# Fitting a helical minibinder to an RNB domain-containing ribonuclease

A protein surface that mixes greasy and charged side chains poses two problems at once: a binder must shield the nonpolar groups from water without leaving buried charges unpaired. Here that surface was a largely helical site on an RNB domain-containing ribonuclease from Campylobacter, and the binder was a 66-residue minibinder with two helices.

Target sequence: HFTSPIRRYSDLTLHRLLKAKLRNDEKFFNYLLLNIESTCSNLSELEREADRVAFDFMDRKFARWAKERVGQRFNAYISENQNVAVARLDDEIKGARIFLGAYCVNLLQKVIVEITDVNIATAEIFGKVVKKIDV

Starting binder: QDYEKIEKEFRRIAKRQLKKLEKRLLKKYGKKSKKRRRKVKRFMRLLRLLMGEIILDIIEEMKENQ

All structures and binding effects below were predicted by computer, and none is an experimental finding. Each step made replacements in the template, the best binder up to that point.

## Step 1: Leu21Met/Ile54Leu/Glu64Gln

This variant was predicted to bind more strongly than the starting design and became the template. On the first helix, Leu21 had touched target Leu33, while the longer Met21 also reached Ile36 and Glu37. On the second, Leu54 kept target Ser10 and Arg60 but lost Leu14, and Gln64 gave up a salt bridge to target Lys67. Methionine's reach may have helped, but no replacement was tested alone.

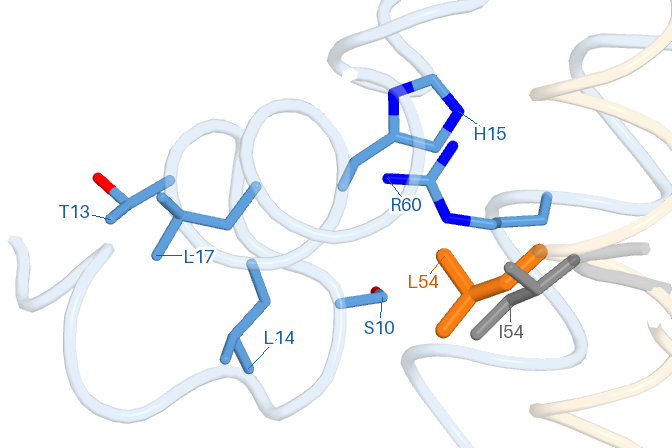
Ile54Leu near target Ser10, Leu14 and Arg60, with the old side chain gray, the new one orange and target residues blue. In every panel, a dashed line is a polar contact in that particular model; the description keeps to bonds found in a majority of the models.

## Step 2: Arg36Gly/Leu54Ile

With Arg36Gly/Leu54Ile in the sequence, predicted affinity was about unchanged, and the template stayed. Gly36 nearly lost the contact that arginine had made with target Leu43, while Ile54 traded target Ser10 for Leu14. Unless the effects cancelled, neither mattered much.

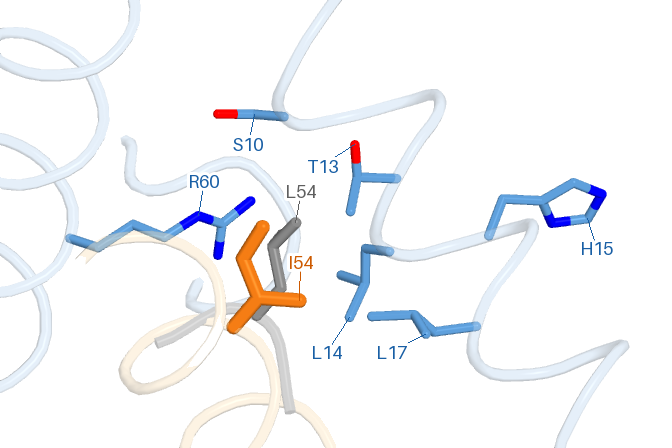
Leu54Ile beside target Ser10, Leu14 and Arg60.

## Step 3: Arg36Gly/Leu50Phe

The prediction for this pair was an improvement, and both replacements were carried forward. Leu50, on the second helix, had rested against target Tyr9, Val53, Asp56 and Phe57. Phe50 kept the last three and exchanged Tyr9 for Ile6 and Ser10. Gly36 again only grazed target Leu43 and had already appeared in a neutral variant, so the larger ring filling this partly nonpolar pocket was the likelier cause.

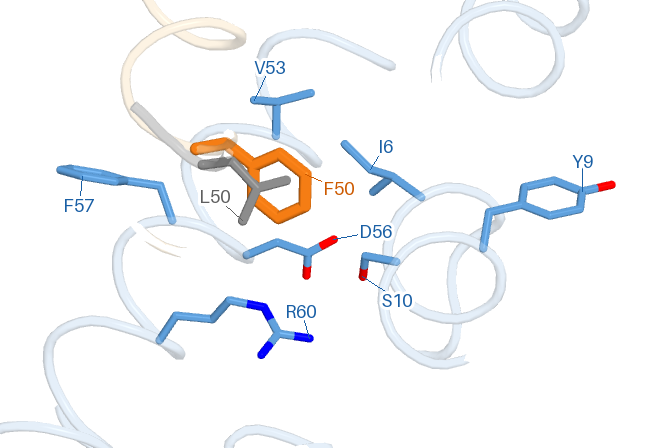
Leu50Phe among target Ile6, Tyr9, Ser10, Val53, Asp56 and Phe57.

## Step 4: Phe43Tyr/Leu56Gln

This variant was modelled as a far weaker binder and was dropped. Phe43, on the second helix, had nestled against target Cys40, Leu46, Glu49 and Ala50, and tyrosine lost Cys40. Gln56 still touched target Arg64, as leucine had. The added hydroxyl may have been hard to accommodate, although the glutamine could share the blame.

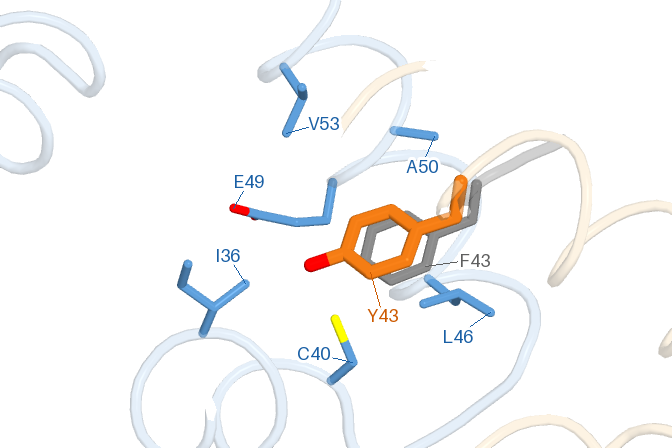
Phe43Tyr near target Cys40, Leu46, Glu49 and Ala50.

## Step 5: Glu9Arg/Leu49Ile

The calculation suggested poorer binding for this pair, so it was not kept. Glu9 had scarcely met target Asn24, whereas Arg9 formed a salt bridge with target Asp25. Ile49 lay against target Phe57 just as leucine had. These contacts did not explain the decline, but they showed that a new salt bridge is no guarantee of progress.

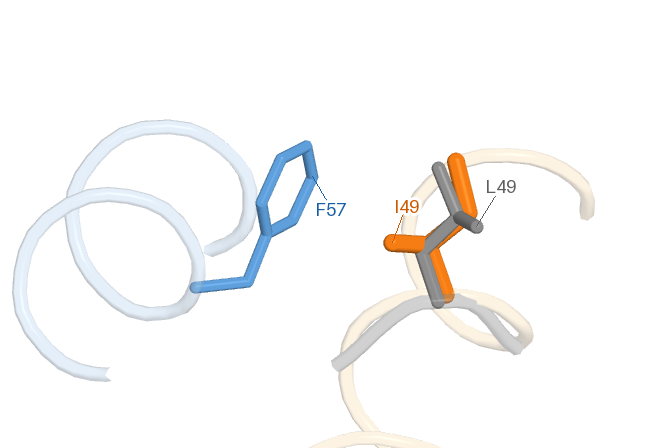
Leu49Ile next to target Phe57.

## Step 6: Phe10Trp/Leu49Tyr

The variant was predicted to bind less strongly than the template and was set aside. Phe10 had touched target Phe29, and Trp10 added target Leu17 and Asp25, hydrogen bonding to the latter. Tyr49 kept target Phe57, but the neighbouring binder Phe50 lost it. The bulkier rings may have disturbed existing packing.

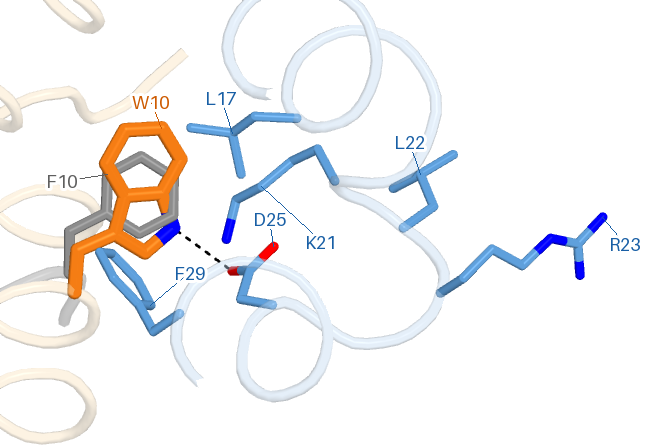
Phe10Trp near target Leu17, Asp25 and Phe29.

## Step 7: Phe10Asp/Met62Asn

With these replacements, computed affinity was much lower, and neither was kept. Phe10 had covered target Phe29 and Met62 had covered target Leu22. Their short, polar successors made no lasting contact, and the binder shifted on the target. Losing nonpolar contacts on both helices probably loosened its seating.

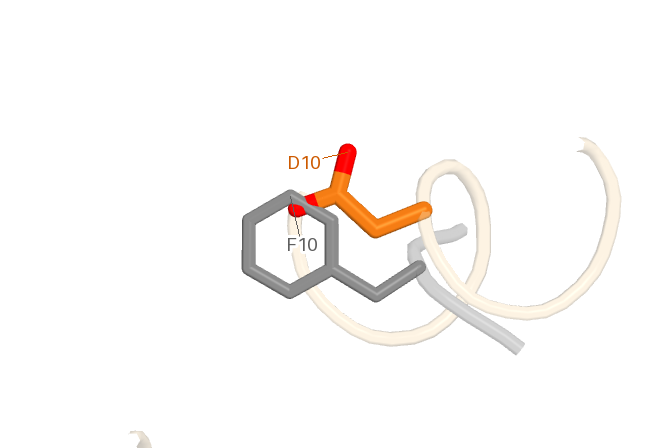
Phe10Asp, with the old binder laid onto the new pose and no target residue close enough to draw.

## Step 8: Tyr29Asp/Arg42Glu

The predicted result was a large setback, leaving the template in place. Tyr29, on the first helix, had hydrogen bonded to the backbone of the target's Cys40–Ser41–Asn42 loop and leaned on Asn42, Leu43 and Leu46. Asp29 retained only Leu43. Glu42 lost arginine's salt bridge to target Asp51. Both replacements also brought negative charge toward an acidic stretch, which probably compounded the losses.

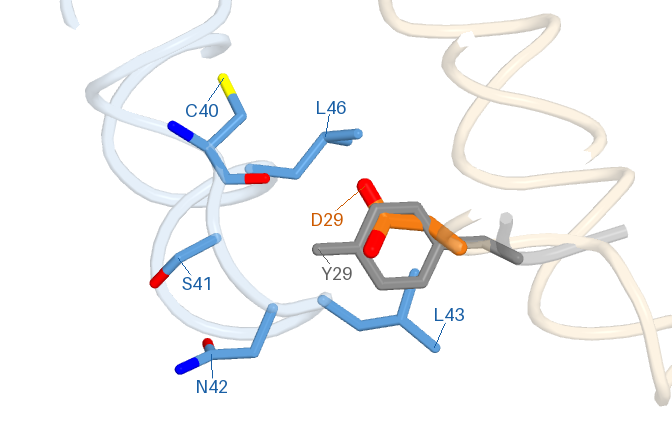
Tyr29Asp beside target Cys40, Ser41, Asn42, Leu43 and Leu46.

## Step 9: Arg42Thr/Ile58Met

This variant was a weaker binder in the model and was discarded. Thr42 also lost the bridge to target Asp51. Met58 kept isoleucine's contact with target Leu14 but swapped Leu17 for Phe28 and Phe29. Both variants lacking Arg42 had now declined, suggesting that its charge was useful, though each carried a second change.

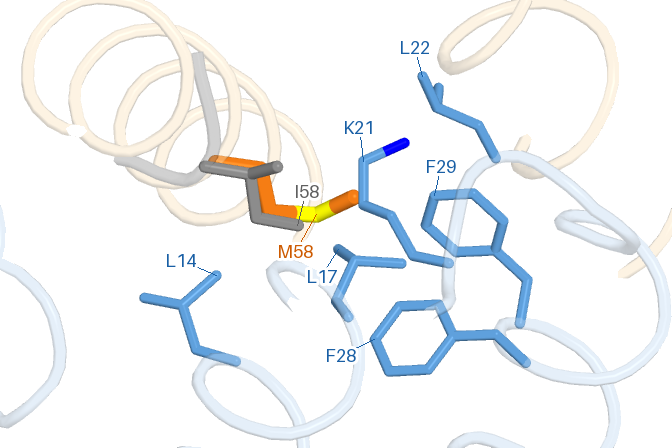
Ile58Met among target Leu14, Leu17, Phe28 and Phe29.

## Step 10: Leu25Val/Met62Val

The prediction pointed to far poorer binding, and the template stood. Leu25 had touched target Glu37 and Leu46, and Met62 had touched target Leu22. The variant could not be placed reliably on the target, so its contacts were unknown. Valine is shorter and, being branched at its beta carbon, less suited to helices; either property might have mattered.

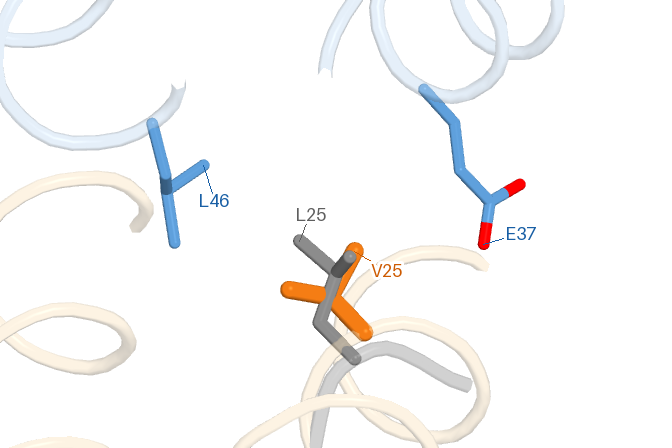
Leu25Val with target Glu37 and Leu46.

## Step 11: Tyr29Gln/Glu61Tyr

This variant was expected to bind much less strongly and was rejected. Of tyrosine's backbone hydrogen bonds, Gln29 kept only the one to target Ser41, and it lost target Leu46. Tyr61 touched target Ala121 in place of glutamate's Leu18 and Ile120. Together with Asp29, this suggested that a polar group alone could not stand in for the tyrosine ring and hydroxyl.

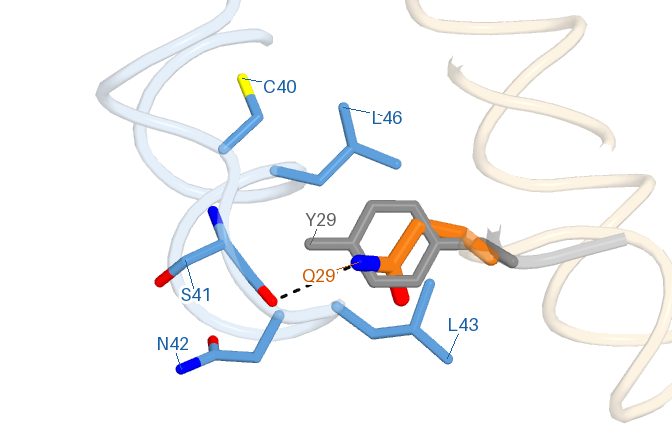
Tyr29Gln beside target Cys40, Ser41, Asn42, Leu43 and Leu46.

## Step 12: Leu25Ile/Phe43Met

Once these replacements were made, predicted affinity fell steeply, and both were dropped. No trustworthy binding arrangement emerged. In the template, Leu25 and Phe43 both touched target Leu46, so altering them together may have undone a shared nonpolar cluster.

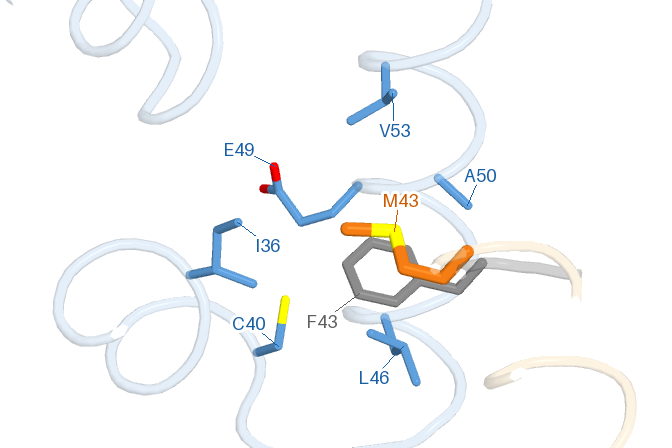
Phe43Met with target Cys40, Leu46, Glu49 and Ala50.

## Step 13: Ile6Leu/Ile13Leu/Glu61Asp

The computed outcome was a setback, so the template remained. Binder position 6 stayed clear of the target, and Leu13 preserved isoleucine's contacts with target Glu26 and Phe29. The shorter Asp61 lost target Ile120 and only brushed target Leu18, making it the most plausible cause.

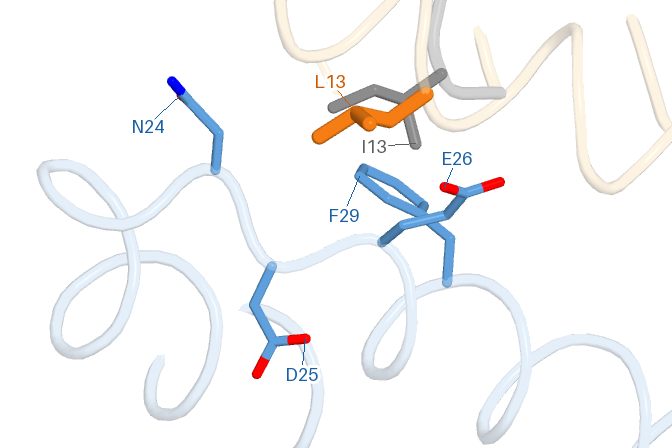
Ile13Leu near target Glu26 and Phe29.

## Step 14: Tyr3Phe/Glu61Ile

This variant was predicted to be a stronger binder and became the template. Binder position 3 made no lasting contact before or after. Near the end of the second helix, Ile61 kept glutamate's contacts with target Leu18 and Ile120 and added Leu14 and Ala121. An aliphatic side chain probably suited this greasy patch better than a carboxylate, which is costly to strip of water.

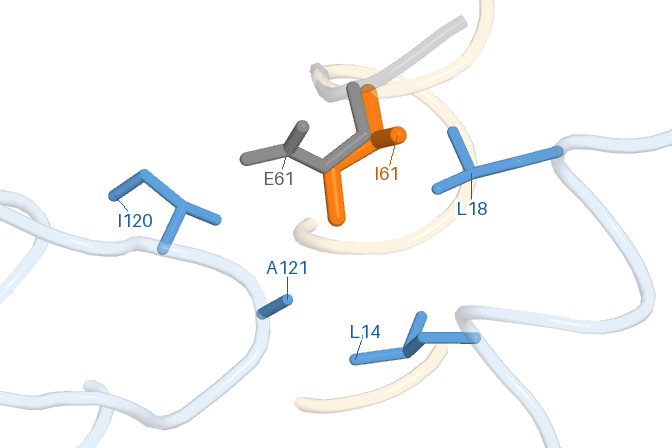
Glu61Ile among target Leu14, Leu18, Ile120 and Ala121.

## Step 15: Gln1Met/Ala14Asn/Gly52Ser

The model suggested essentially unchanged binding, and the template was retained. Binder positions 1 and 52 remained out of contact. Asn14 pressed on target Phe29, which alanine had only grazed, while Ile61 lost target Leu14, perhaps an even trade.

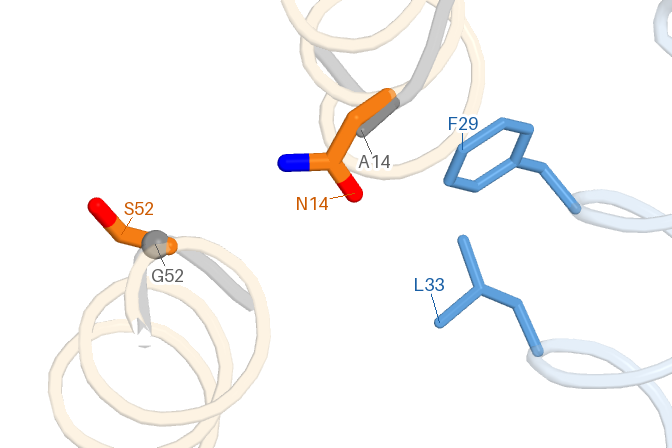
Ala14Asn and Gly52Ser, with target Phe29 and Leu33.

## Step 16: Phe43Ile/Leu54Ile

This variant was predicted to bind far less strongly and was not kept. Ile43 held target Leu46 and Ala50 but traded Cys40 and Glu49 for Leu43 and Glu47, and binder Tyr29 lost its hydrogen bonds to the target loop. Ile54 left target Leu14 and barely reached Arg60. Since Ile54 had been tolerated in step 2, the loss of the Phe43 ring was the stronger suspect.

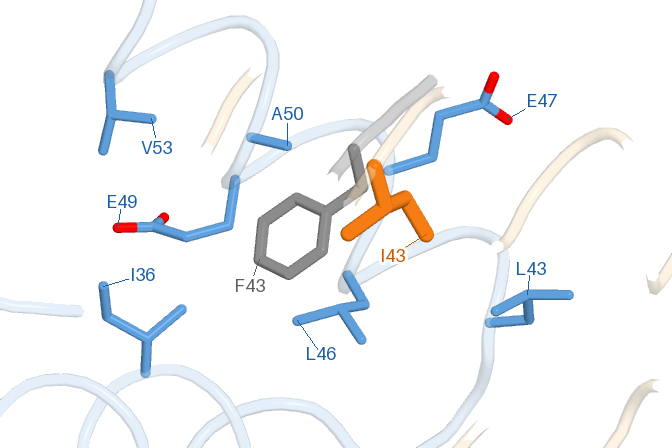
Phe43Ile near target Leu43, Leu46, Glu47, Glu49 and Ala50.

## Step 17: Gln1Met/Ala14Asn

With this pair, predicted affinity stayed about level, and neither was adopted. Met1, like glutamine, made no lasting contact, and Asn14 again settled on target Phe29 without evident benefit.

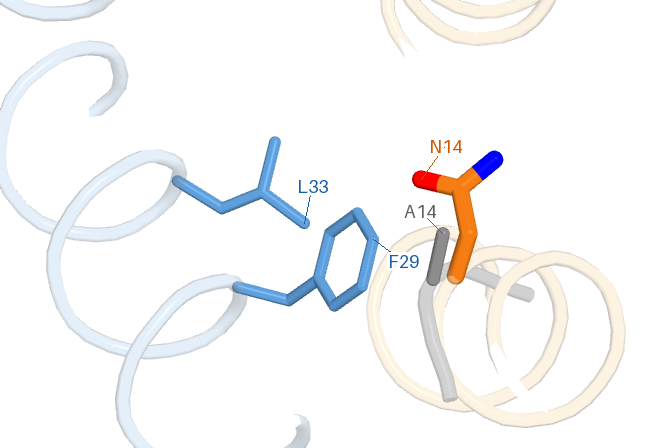
Ala14Asn beside target Phe29 and Leu33.

## Step 18: Glu9Ser/Ala14Asn

The prediction was a neutral change, so the template stayed. Ser9 just reached target Asn24, where glutamate had made no stable contact, and Asn14 only skimmed target Phe29 and Leu33. Such light touches apparently contributed little.

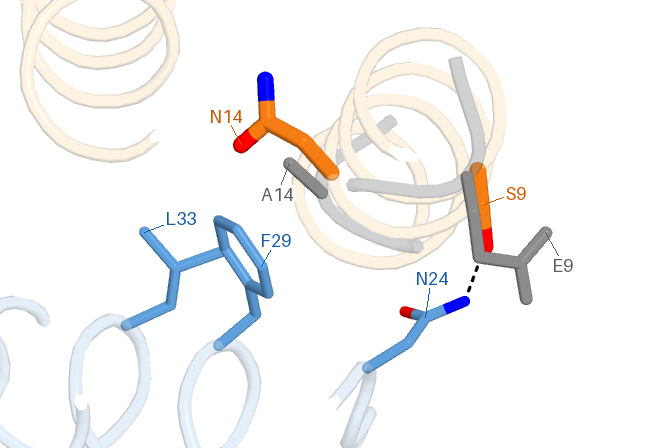
Ala14Asn and Glu9Ser, with target Asn24, Phe29 and Leu33.

## Step 19: Gln1Met/Glu9Ser

This variant was modelled as about equal to the template and did not replace it. Neither position held on to the target before or after, consistent with both lying outside the working interface.

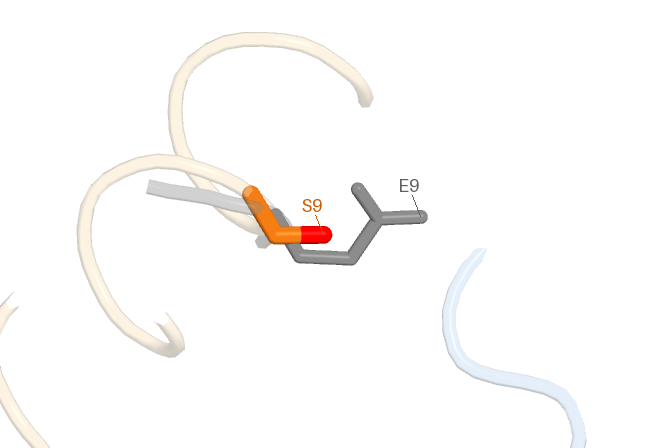
Glu9Ser, with no target residue close enough to draw.

## The resulting binder

The best design came from step 14 and carried Tyr3Phe/Leu21Met/Arg36Gly/Leu50Phe/Ile54Leu/Glu61Ile/Glu64Gln. It was predicted to bind far better than the starting design, with a confidently modelled interface.

Final binder: QDFEKIEKEFRRIAKRQLKKMEKRLLKKYGKKSKKGRRKVKRFMRLLRLFMGELILDIIEIMKQNQ

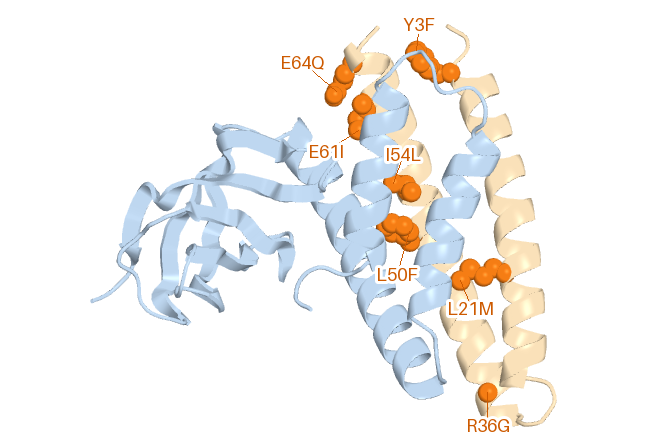
The final complex, with the target pale blue, the binder pale orange and side chains that differ from the start as orange spheres.

## What this target wants from a binder

The predictions favored a nonpolar face with well-fitted shapes. Binder Phe43 and Leu25 met around target Leu46, beside Tyr29, whose hydroxyl could reach the target loop's backbone. Every variant altering one of these fared far worse, though always alongside another replacement. The models also favored phenylalanine at binder position 50 against target Val53 and Phe57, and isoleucine at 61 against target Leu14, Leu18, Ile120 and Ala121. Binder Phe10 and Met21 covered target Phe29 and Leu33, respectively.

Complementary charges accompanied this packing: binder Arg16, Arg24, Lys39 and Arg42 paired with target Glu26, Glu37, Glu47 and Asp51, while binder Glu53 and Asp57 met target Arg60, Lys61 and Arg64.

The predictions argued against polar residues at nonpolar contacts, beta-branched residues at binder positions 25 and 43, removing Arg42, and assuming that extra bulk or a new salt bridge would help. Binder positions 1, 14 and 52, and serine at 9, tolerated the changes tried but offered no predicted gain.